# Antibody Fv variants against an HTH hxlR-type domain-containing protein

Target, an HTH hxlR-type domain-containing protein: MGKIKETSTHFENKKMLADECSEVYAAGIIGGQWSLVICSWLTNGKMRFGELKKAIPNITERMLTMQLRKLEKHRILTRTVYAEVPPRVEYELTEIGYELKPIITQLEQWGERHKNLDIK

Starting Fv, numbered sequentially along each chain: VH: QVQLVQSGAEVKKPGSSVKVSCKASGGTSRRVVVHWVRQAPGQGLEWMGGIIPAVGRADYNQRFKGRVTITADESTSTAYMELSSLRSEDTAVYYCARNKGRSLTPNILVYWGQGTLVTVSS VL: DIVMTQTPLSLSVTPGQPASISCRSSQSLQYSNGFAYLHWYLQKPGQSPQLLIYFVSNRASGVPDRFSGSGSGTDFTLKISRVEAEDVGVYYCMQNLRNTATFGQGTKLEIK

Predicted complex (target, then binder):
């Protein structure tokens, strides 16, 4: 079933590109609009789930949860649960996550220039 | 593009409080942090704290925690800084400053208000 | 808290000559070999501060290319290749490694 060559070859090809192209590897972690905007907000310091949801228009709770889990898996952020009633959960960028600050700034500046091009 | 306009100069007595406003115009981004920075006469710049208006969360310089309260009203695009228990050494120009708004690095102070002189004298 | 120390505190420069301002932090302003969280501001006489350089070496919009920044870790430098009359003011370095900020004491630049 899934052990046959098609599934393995497909996953191996995706893994090879990320292994050979560092920018493709990075895009797999932070390349989506939700991942970028979550990281952007967290450069202001730690935030609660509800604060992030309020800060990011139109993101669903399911999508926010999924994106936060992905970023945690890749050690971009950490999740801390405080024993309160109700429990308080906070998300904070790791040291490696904070290295995204200047990268995101440059991406924003390029995007602003590109938006302002007269492309007709 | 974005302009930050602050409330006018104030003269206050020791022990009272002051509330300075900072109104933003020319932008619609919710991805902003409004910072407060003060400068005593002949002195350097001192960061006091900042607020995320869309969330209502403020962070403070530990030196001012307990005396400063930073708030925001997103519906009027206005942030406020209130400093209580004023002393003569609180005489300073108080600036608001803000990130670009579409920037993912909101702690870089791109736009600055004109400053508000607060004088504390008996 | 991270302490930011600028040298010199005052600088007099003949027009057309270079200027150099040093900024040192009490701890590293970068994670691993990434960008350092160090920025420069200029406050011209009677004006509000303005962003000059961000993340060590990136010039803000409208800043002339005679301004350049360099450094890493704890030691940073702002250079002006040819000082002009409009460059008079007080220069501040600032760190924002986390969600707080600290300014250096300032360096006053005057024309001699």
């Amino acid at each position: 079933m899934g052990k046959i060559k098609e599934t393995s070859t497909h996953f191996e090809n995706k893994k090879m590109l990320a292994d050979e192209c560092s920018e493709v590897y990075a895009a797999g972690i932070i390349g989506g609009q939700w991942s970028l905007v979550i990281c952007s907000w967290l450069t202001n310091g730690k935030m609660r789930f509800g604060e992030l949801k309020k800060a990011i228009p139109n993101i669903t709770e399911r999508m926010l949860t999924m994106q936060l889990r992905k970023l945690e898996k890749h050690r971009i952020l950490t999740r801390t649960v405080y024993a309160e009633v109700p429990p308080r959960v906070e998300y904070e960028l790791t040291e490696i996550g904070y290295e995204l600050k200047p990268i995101i700034t440059q991406l924003e500046q390029w995007g602003e220039r590109h938006k302002n091009l007269d492309i007709k | 593009q974005v302009q930050l306009v602050q409330s006018g100069a104030e003269v206050k007595k020791p022990g009272s409080s002051v509330k300075v406003s900072c109104k933003a115009s020319g932008g619609t981004s919710r991805r902003v942090v409004v910072h407060w920075v003060r400068q005593a006469p002949g002195q350097g710049l001192e960061w006091m704290g900042g607020i995320i208006p869309a969330v209502g969360r403020a962070d403070y310089n530990q030196r001012f925690k307990g005396r400063v309260t930073i708030t925001a009203d997103e519906s009027t695009s206005t942030a406020y800084m209130e400093l209580s228990s004023l002393r003569s050494e609180d005489t300073a120009v108080y600036y608001c400053a803000r990130n670009k708004g579409r920037s993912l690095t909101p702690n870089i102070l791109v736009y600055w208000g004109q400053g508000t002189l607060v004088t504390v004298s008996s | 808290d991270i302490v930011m120390t600028q040298t010199p505190l005052s600088l007099s420069v003949t027009p057309g000559q270079p200027a150099s301002i040093s900024c040192r932090s009490s701890q590293s302003l970068q994670y691993s070999n990434g960008f350092a969280y160090l920025h420069w501001y200029l406050q011209k006489p009677g004006q509000s501060p303005q962003l000059l350089i961000y993340f060590v070496s990136n010039r803000a919009s409208g800043v002339p290319d005679r301004f350049s920044g360099s450094g890493s870790g704890t030691d940073f430098t702002l250079k002006i290749s040819r000082v002009e009359a409009e460059d008079v003011g007080v220069y501040y370095c600032m760190q924002n490694l986390r969600n707080t900020a600290t300014f250096g004491q300032g360096t006053k630049l005057e024309i001699k």

All structures and effects described here are computed by structure prediction, not measured.

## CDR-H2 and the light-chain loops

Round 1 combines VH D59H with VL Y31N and N58Q. In the starting design, the first incumbent, VH D59 grazes target N44, VL Y31 lies against target E95, Y98 and E99, and VL N58 has no stable contact. For this variant, predicted affinity declines. No reliable bound arrangement emerges, so contacts cannot explain the loss, and the mutations are dropped.

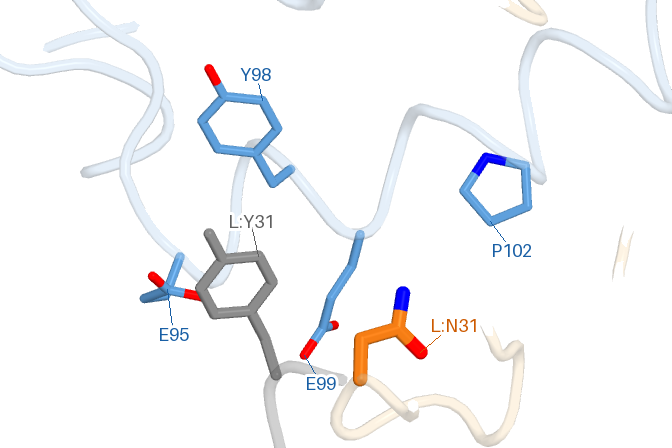
VL Y31N with target E95, Y98, E99 and P102, showing the old side chain in gray, the new one in orange and target residues in blue. These views use one predicted model apiece and draw its polar contacts as dashes; a bond that most other predictions lack is treated as absent in the text.

## CDR-H3 and CDR-H1

Round 2 makes VH P106M, replacing a CDR-H3 proline that has no persistent target contact. With P106M present, the binder's hold is predicted to tighten greatly, and this variant becomes the incumbent. The methionine only brushes target T105, E108 and Q109, but its neighbors shift. VH L104 gains a backbone hydrogen bond to target E108, while VH T105 trades packing against target K101 and T105 for packing against S40 and a hydrogen bond to the target T105 backbone. Removing the proline's constraint probably lets the loop seat better.

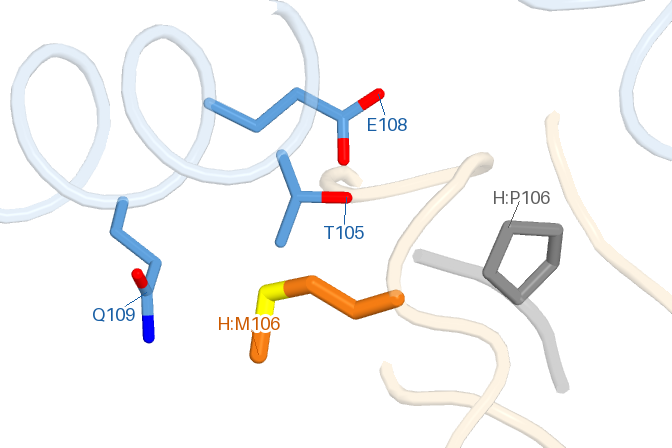
VH P106M with target T105, E108 and Q109, the old binder superimposed on the new pose.

Round 3 makes VH V33I in CDR-H1, where valine just reaches target N44. The V33I variant is predicted to bind better and becomes the incumbent. Isoleucine rests against N44, suggesting that its extra carbon fills a small gap, although VH S103 and T105 lose packing against target E108 and T43, respectively.

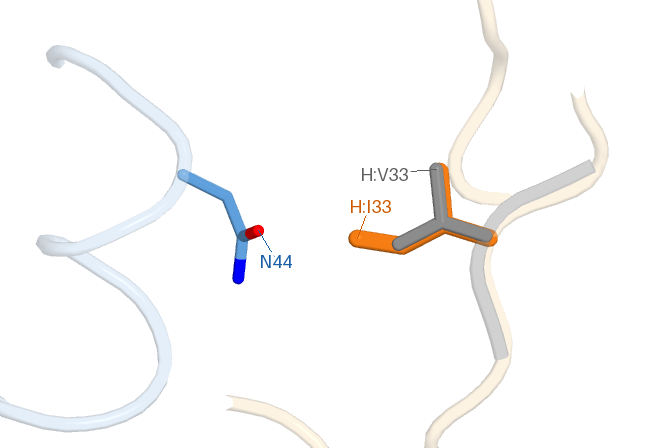
VH V33I with target N44.

## CDR-H2, CDR-L1 and CDR-L3

Round 4 combines VH V55I with VL Y31H and S32Y. VH V55 contacts target K54 and A55, VL Y31 now spans target Y98, E99, K101 and P102, and VL S32 hydrogen-bonds to E99 through both backbone and side chain. Introducing these mutations is expected to lower binding sharply, so the incumbent stands. Isoleucine keeps only A55, histidine keeps only Y98 and P102, and the new tyrosine meets E99 without hydrogen bonding. The salt bridge from VH R57 to target E51 also disappears. Lost polar contacts may contribute, but this round isolates no mutation.

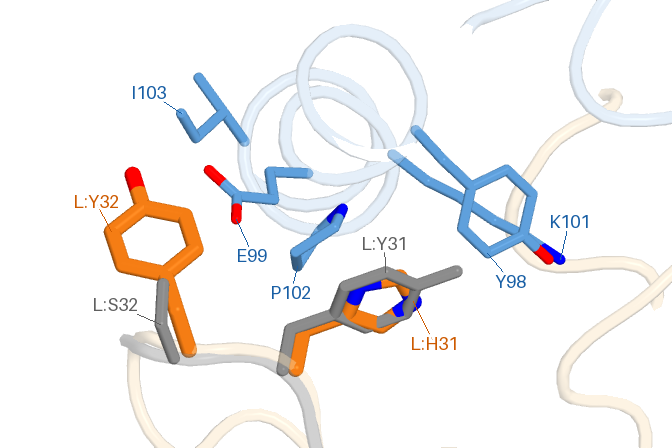
VL Y31H and S32Y with target Y98, E99, K101, P102 and I103.

Round 5 joins VH V55I, beside target K54 and A55, to VL N96L and R98K. Both original VL residues donate or accept backbone hydrogen bonds with target K101, and VL R98 also forms a salt bridge with target E95 and lies against target Y98. The combination weakens predicted binding and is discarded. Isoleucine again keeps only A55, leucine scarcely reaches K101, and lysine retains only Y98. Weaker anchoring of CDR-L3 is a plausible cause, since conserving the charge does not preserve the salt bridge here.

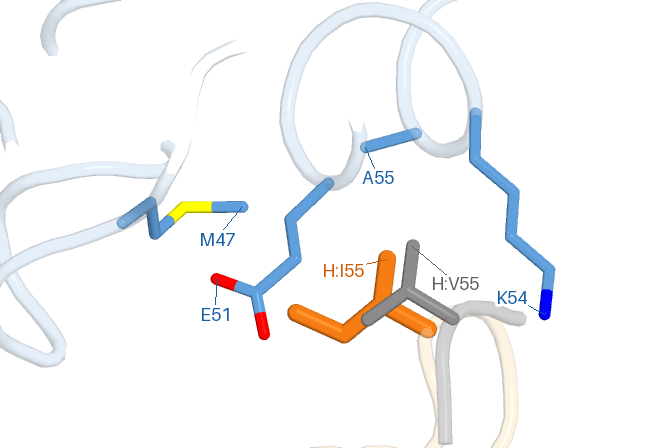
VH V55I with target M47, E51, K54 and A55.

Round 6 combines VH A54V with VL Y31H and R98K. The alanine grazes target K54, the tyrosine covers its patch between target Y98 and P102, and the arginine engages target E95, Y98 and K101. Computed binding goes down, leaving the incumbent in place. Valine meets target W41, K54 and A55, but neighboring VH V55 loses the latter two. Histidine keeps Y98 and P102, while lysine only skims Y98 and K101. The VH packing seems largely redistributed and may not offset the VL losses.

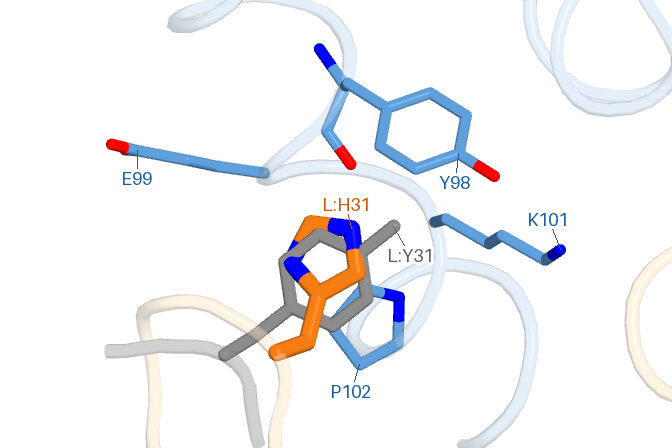
VL Y31H with target Y98, E99, K101 and P102.

Round 7 tests VL Y31H alone, replacing the ring that covers target Y98, E99, K101 and P102. For the Y31H variant, predicted affinity declines steeply, and it is not retained. Histidine loses E99 and K101, and the backbone hydrogen bonds from VL S32 to target E99 and VH L104 to target E108 vanish. The smaller, more polar ring apparently cannot span this surface, which could also account for the losses in rounds 4 and 6.

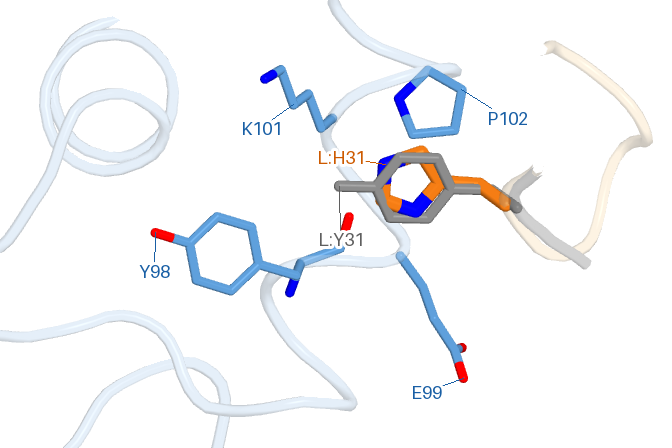
VL Y31H beside target Y98, E99, K101 and P102.

## Arginines of CDR-H1 and CDR-H3

Round 8 makes VH R30N, where arginine hydrogen-bonds to the backbone of target K54. With R30N present, the modelled hold stays about the same, and the incumbent is kept. Asparagine bonds to the backbone of target A55 instead, probably an even exchange.

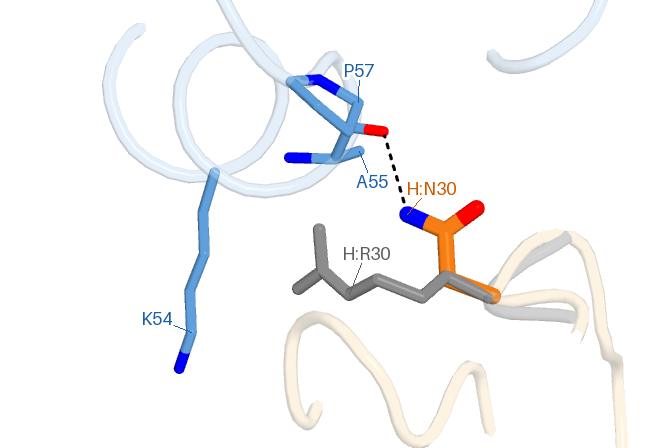
VH R30N with target K54, A55 and P57.

Round 9 makes VH R102N, replacing an arginine near the like charge of target K115. The R102N variant is predicted to bind about as well and is not carried forward. Asparagine removes the charge pairing and hydrogen-bonds to target E112; the contacts do not explain why no benefit follows.

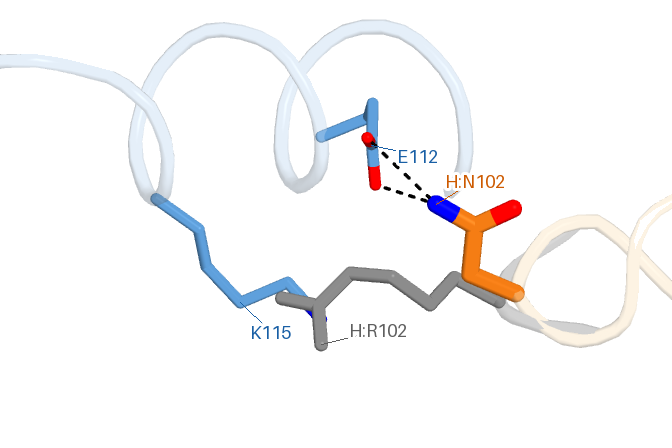
VH R102N with target E112 and K115.

## CDR-L1 against the target helix

Round 10 makes VL Y31D, again at the tyrosine covering target Y98, E99, K101 and P102. Introducing Y31D is expected to lower binding greatly, so tyrosine stays. Aspartate touches only P102. It likely suffers both from losing the aromatic surface and from bringing a negative charge near target E99.

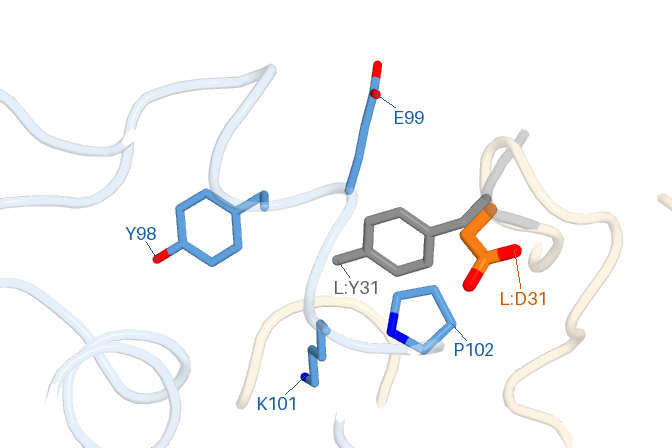
VL Y31D with target Y98, E99, K101 and P102.

Round 11 makes VL Y31W, presenting a larger ring to the same patch. Y31W weakens predicted binding, though less than histidine or aspartate, and is dropped. Tryptophan retains target Y98, E99 and P102 but misses K101. VL S32 also loses its backbone bond to E99, and VL N33 its contact with P102. A broad ring seems useful, with tyrosine's shape best accommodating the neighboring residues.

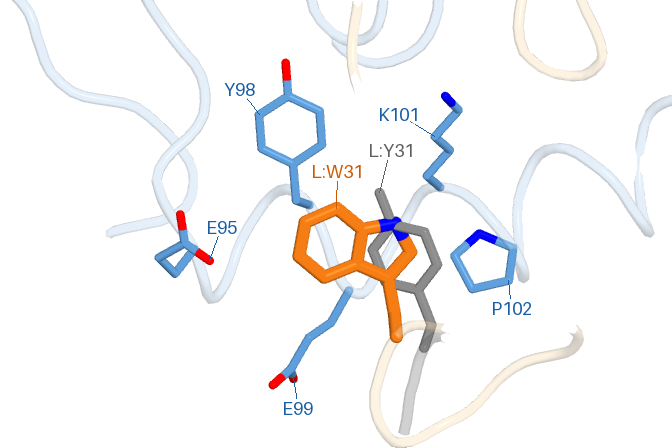
VL Y31W with target E95, Y98, E99, K101 and P102.

## CDR-H1 and the CDR3 loops

Round 12 combines VH I33S and K100N with VL R98L. VH I33 rests against target N44, VH K100 forms a salt bridge with target E112, and VL R98 engages target E95, Y98 and K101. Predicted binding goes down, and the incumbent remains. Neither new VH residue keeps a stable contact, and leucine preserves only the backbone bond to K101. Lost salt bridges and lost packing may both matter, but their shares cannot be separated.

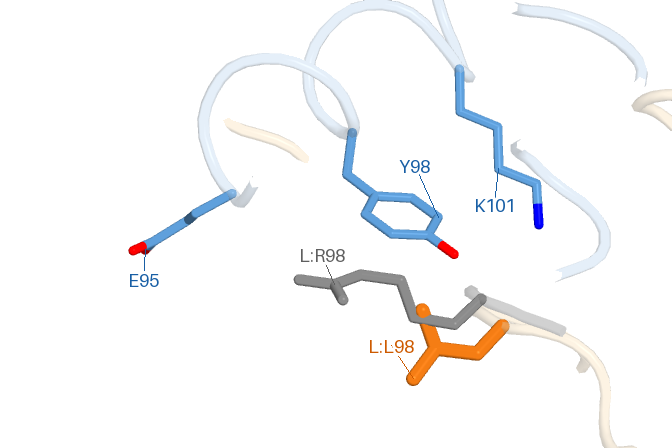
VL R98L with target E95, Y98 and K101.

Round 13 makes VH R102Y at the arginine near target K115. For the R102Y variant, computed affinity holds roughly steady, and arginine is retained. Tyrosine finds no lasting partner. Together with round 9, this suggests that the side chain here contributes little.

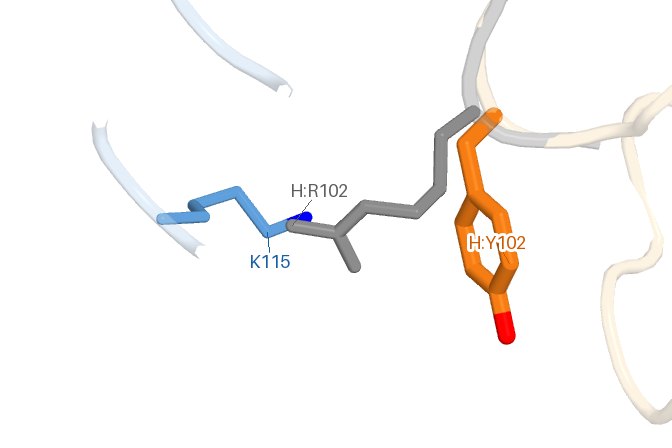
VH R102Y with target K115.

## The surface around target T105

Round 14 makes VL Y37N. This CDR-L1 tyrosine lies against target K101 and P102 and hydrogen-bonds to the K101 backbone and to target T105. With Y37N present, the hold is predicted to loosen, so the incumbent stands. Asparagine only grazes K101, and VH L104 and T105 lose their backbone bonds to target E108. Tyrosine's reach probably both secures the helix and helps position CDR-H3.

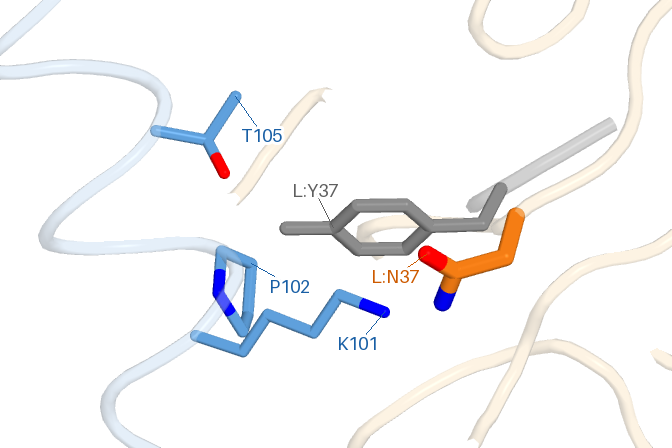
VL Y37N with target K101, P102 and T105.

Round 15 makes VH T105Q. The threonine nestles against target S40, I104 and E108 and hydrogen-bonds to target T105 and E108. The T105Q variant is predicted to bind worse and is discarded. Glutamine gains hydrogen bonds to target S40, T43 and K101, but loses those to target T105 and the side-chain bond to E108. VH R57 also loses its salt bridge to target E51. The longer side chain may disturb a close fit in a way that new bonds cannot repay.

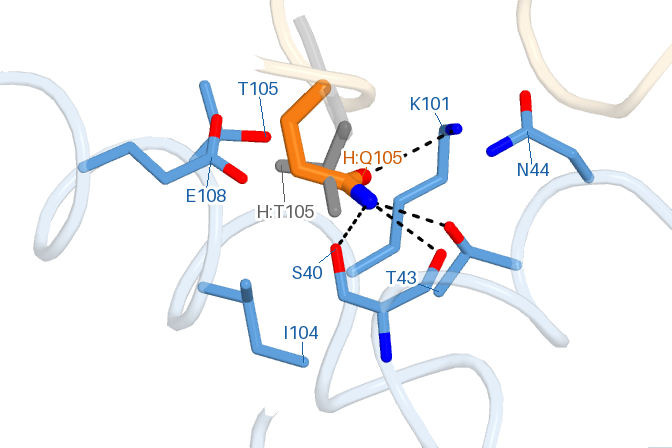
VH T105Q with target S40, T43, N44, K101, I104, T105 and E108.

Round 16 makes VH T105Y, replacing the same threonine among target S40, I104, T105 and E108. Introducing T105Y is expected to lower binding, and threonine stays. Tyrosine keeps only the backbone bond to E108. As with glutamine, the site appears to prefer a compact side chain.

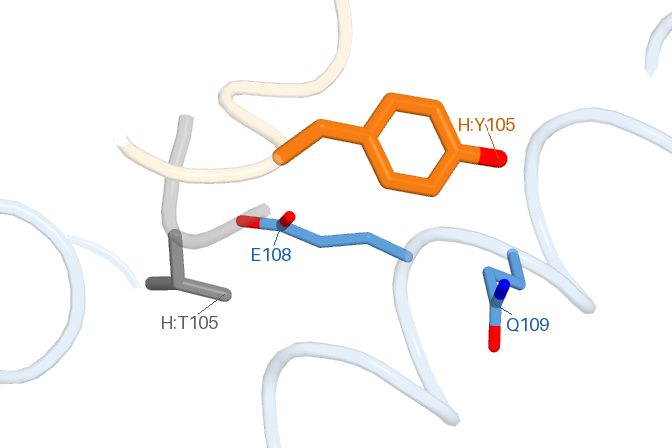
VH T105Y with target E108 and Q109, the old binder superimposed on the new pose.

## The surfaces around target N44 and Q109

Round 17 combines VH D59Q with VL Y54S and N99T. VH D59 grazes target N44, framework residue VL Y54 brushes target Q109, and VL N99 contacts target N44 and G45. The combination improves predicted binding and becomes the incumbent. Glutamine hydrogen-bonds to the N44 backbone, threonine keeps the N44 contact, and serine has no stable partner. VH M106 now settles against target E108 and Q109. The new bond and the closer methionine packing are plausible causes, although no single mutation can be credited.

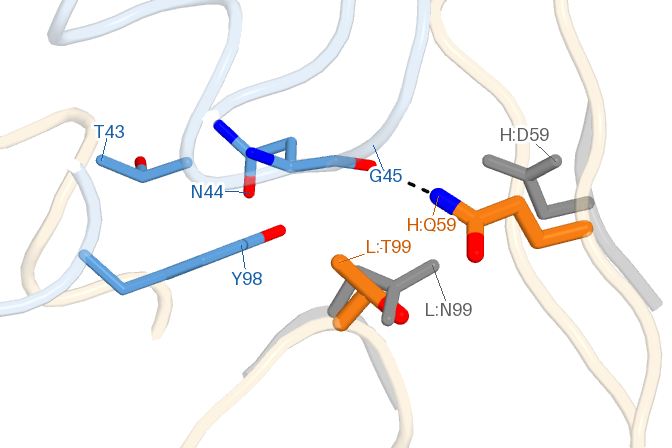
VL N99T and VH D59Q with target T43, N44, G45 and Y98.

## The whole interface

The best design carries VH V33I, D59Q and P106M with VL Y54S and N99T. It is predicted to bind far better than the start, with a confidently modelled interface.

Final Fv: VH: QVQLVQSGAEVKKPGSSVKVSCKASGGTSRRVIVHWVRQAPGQGLEWMGGIIPAVGRAQYNQRFKGRVTITADESTSTAYMELSSLRSEDTAVYYCARNKGRSLTMNILVYWGQGTLVTVSS VL: DIVMTQTPLSLSVTPGQPASISCRSSQSLQYSNGFAYLHWYLQKPGQSPQLLISFVSNRASGVPDRFSGSGSGTDFTLKISRVEAEDVGVYYCMQNLRTTATFGQGTKLEIK

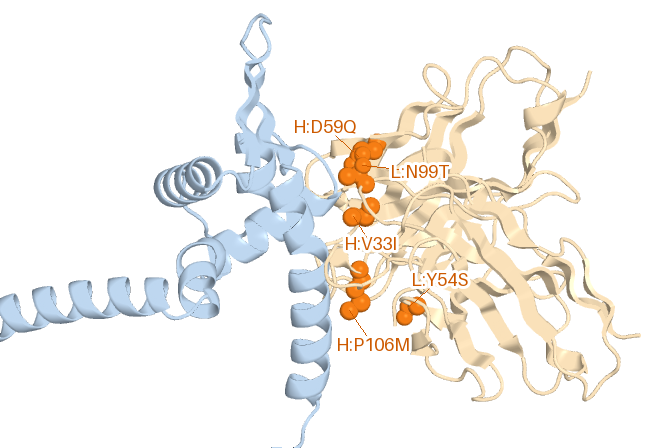
The final complex, with the target in pale blue, the binder in pale orange and side chains that differ from the start as orange spheres.

Along the target helix from E95 to T105, the predictions favor tyrosines at VL 31 and 37, which supply broad packing and, at 37, hydrogen bonds. They also appear to favor serine at VL 32 and arginine at VL 98, facing target E99 and E95, although these positions change only in combinations.

In CDR-H3, the predictions favor compact, hydrogen-bonding threonine at VH 105 and methionine over proline at VH 106, with the loop backbone bonded to target E108. Near target N44, they favor isoleucine at VH 33 and, as a set with VL S54, VH Q59 and VL T99. VH 30 and 102 tolerate the replacements tested.

The changes to avoid for predicted binding are smaller, acidic or bulkier residues at VL 31, a short side chain at VL 37, larger ones at VH 105, and combinations that strip salt bridges from the target's glutamates.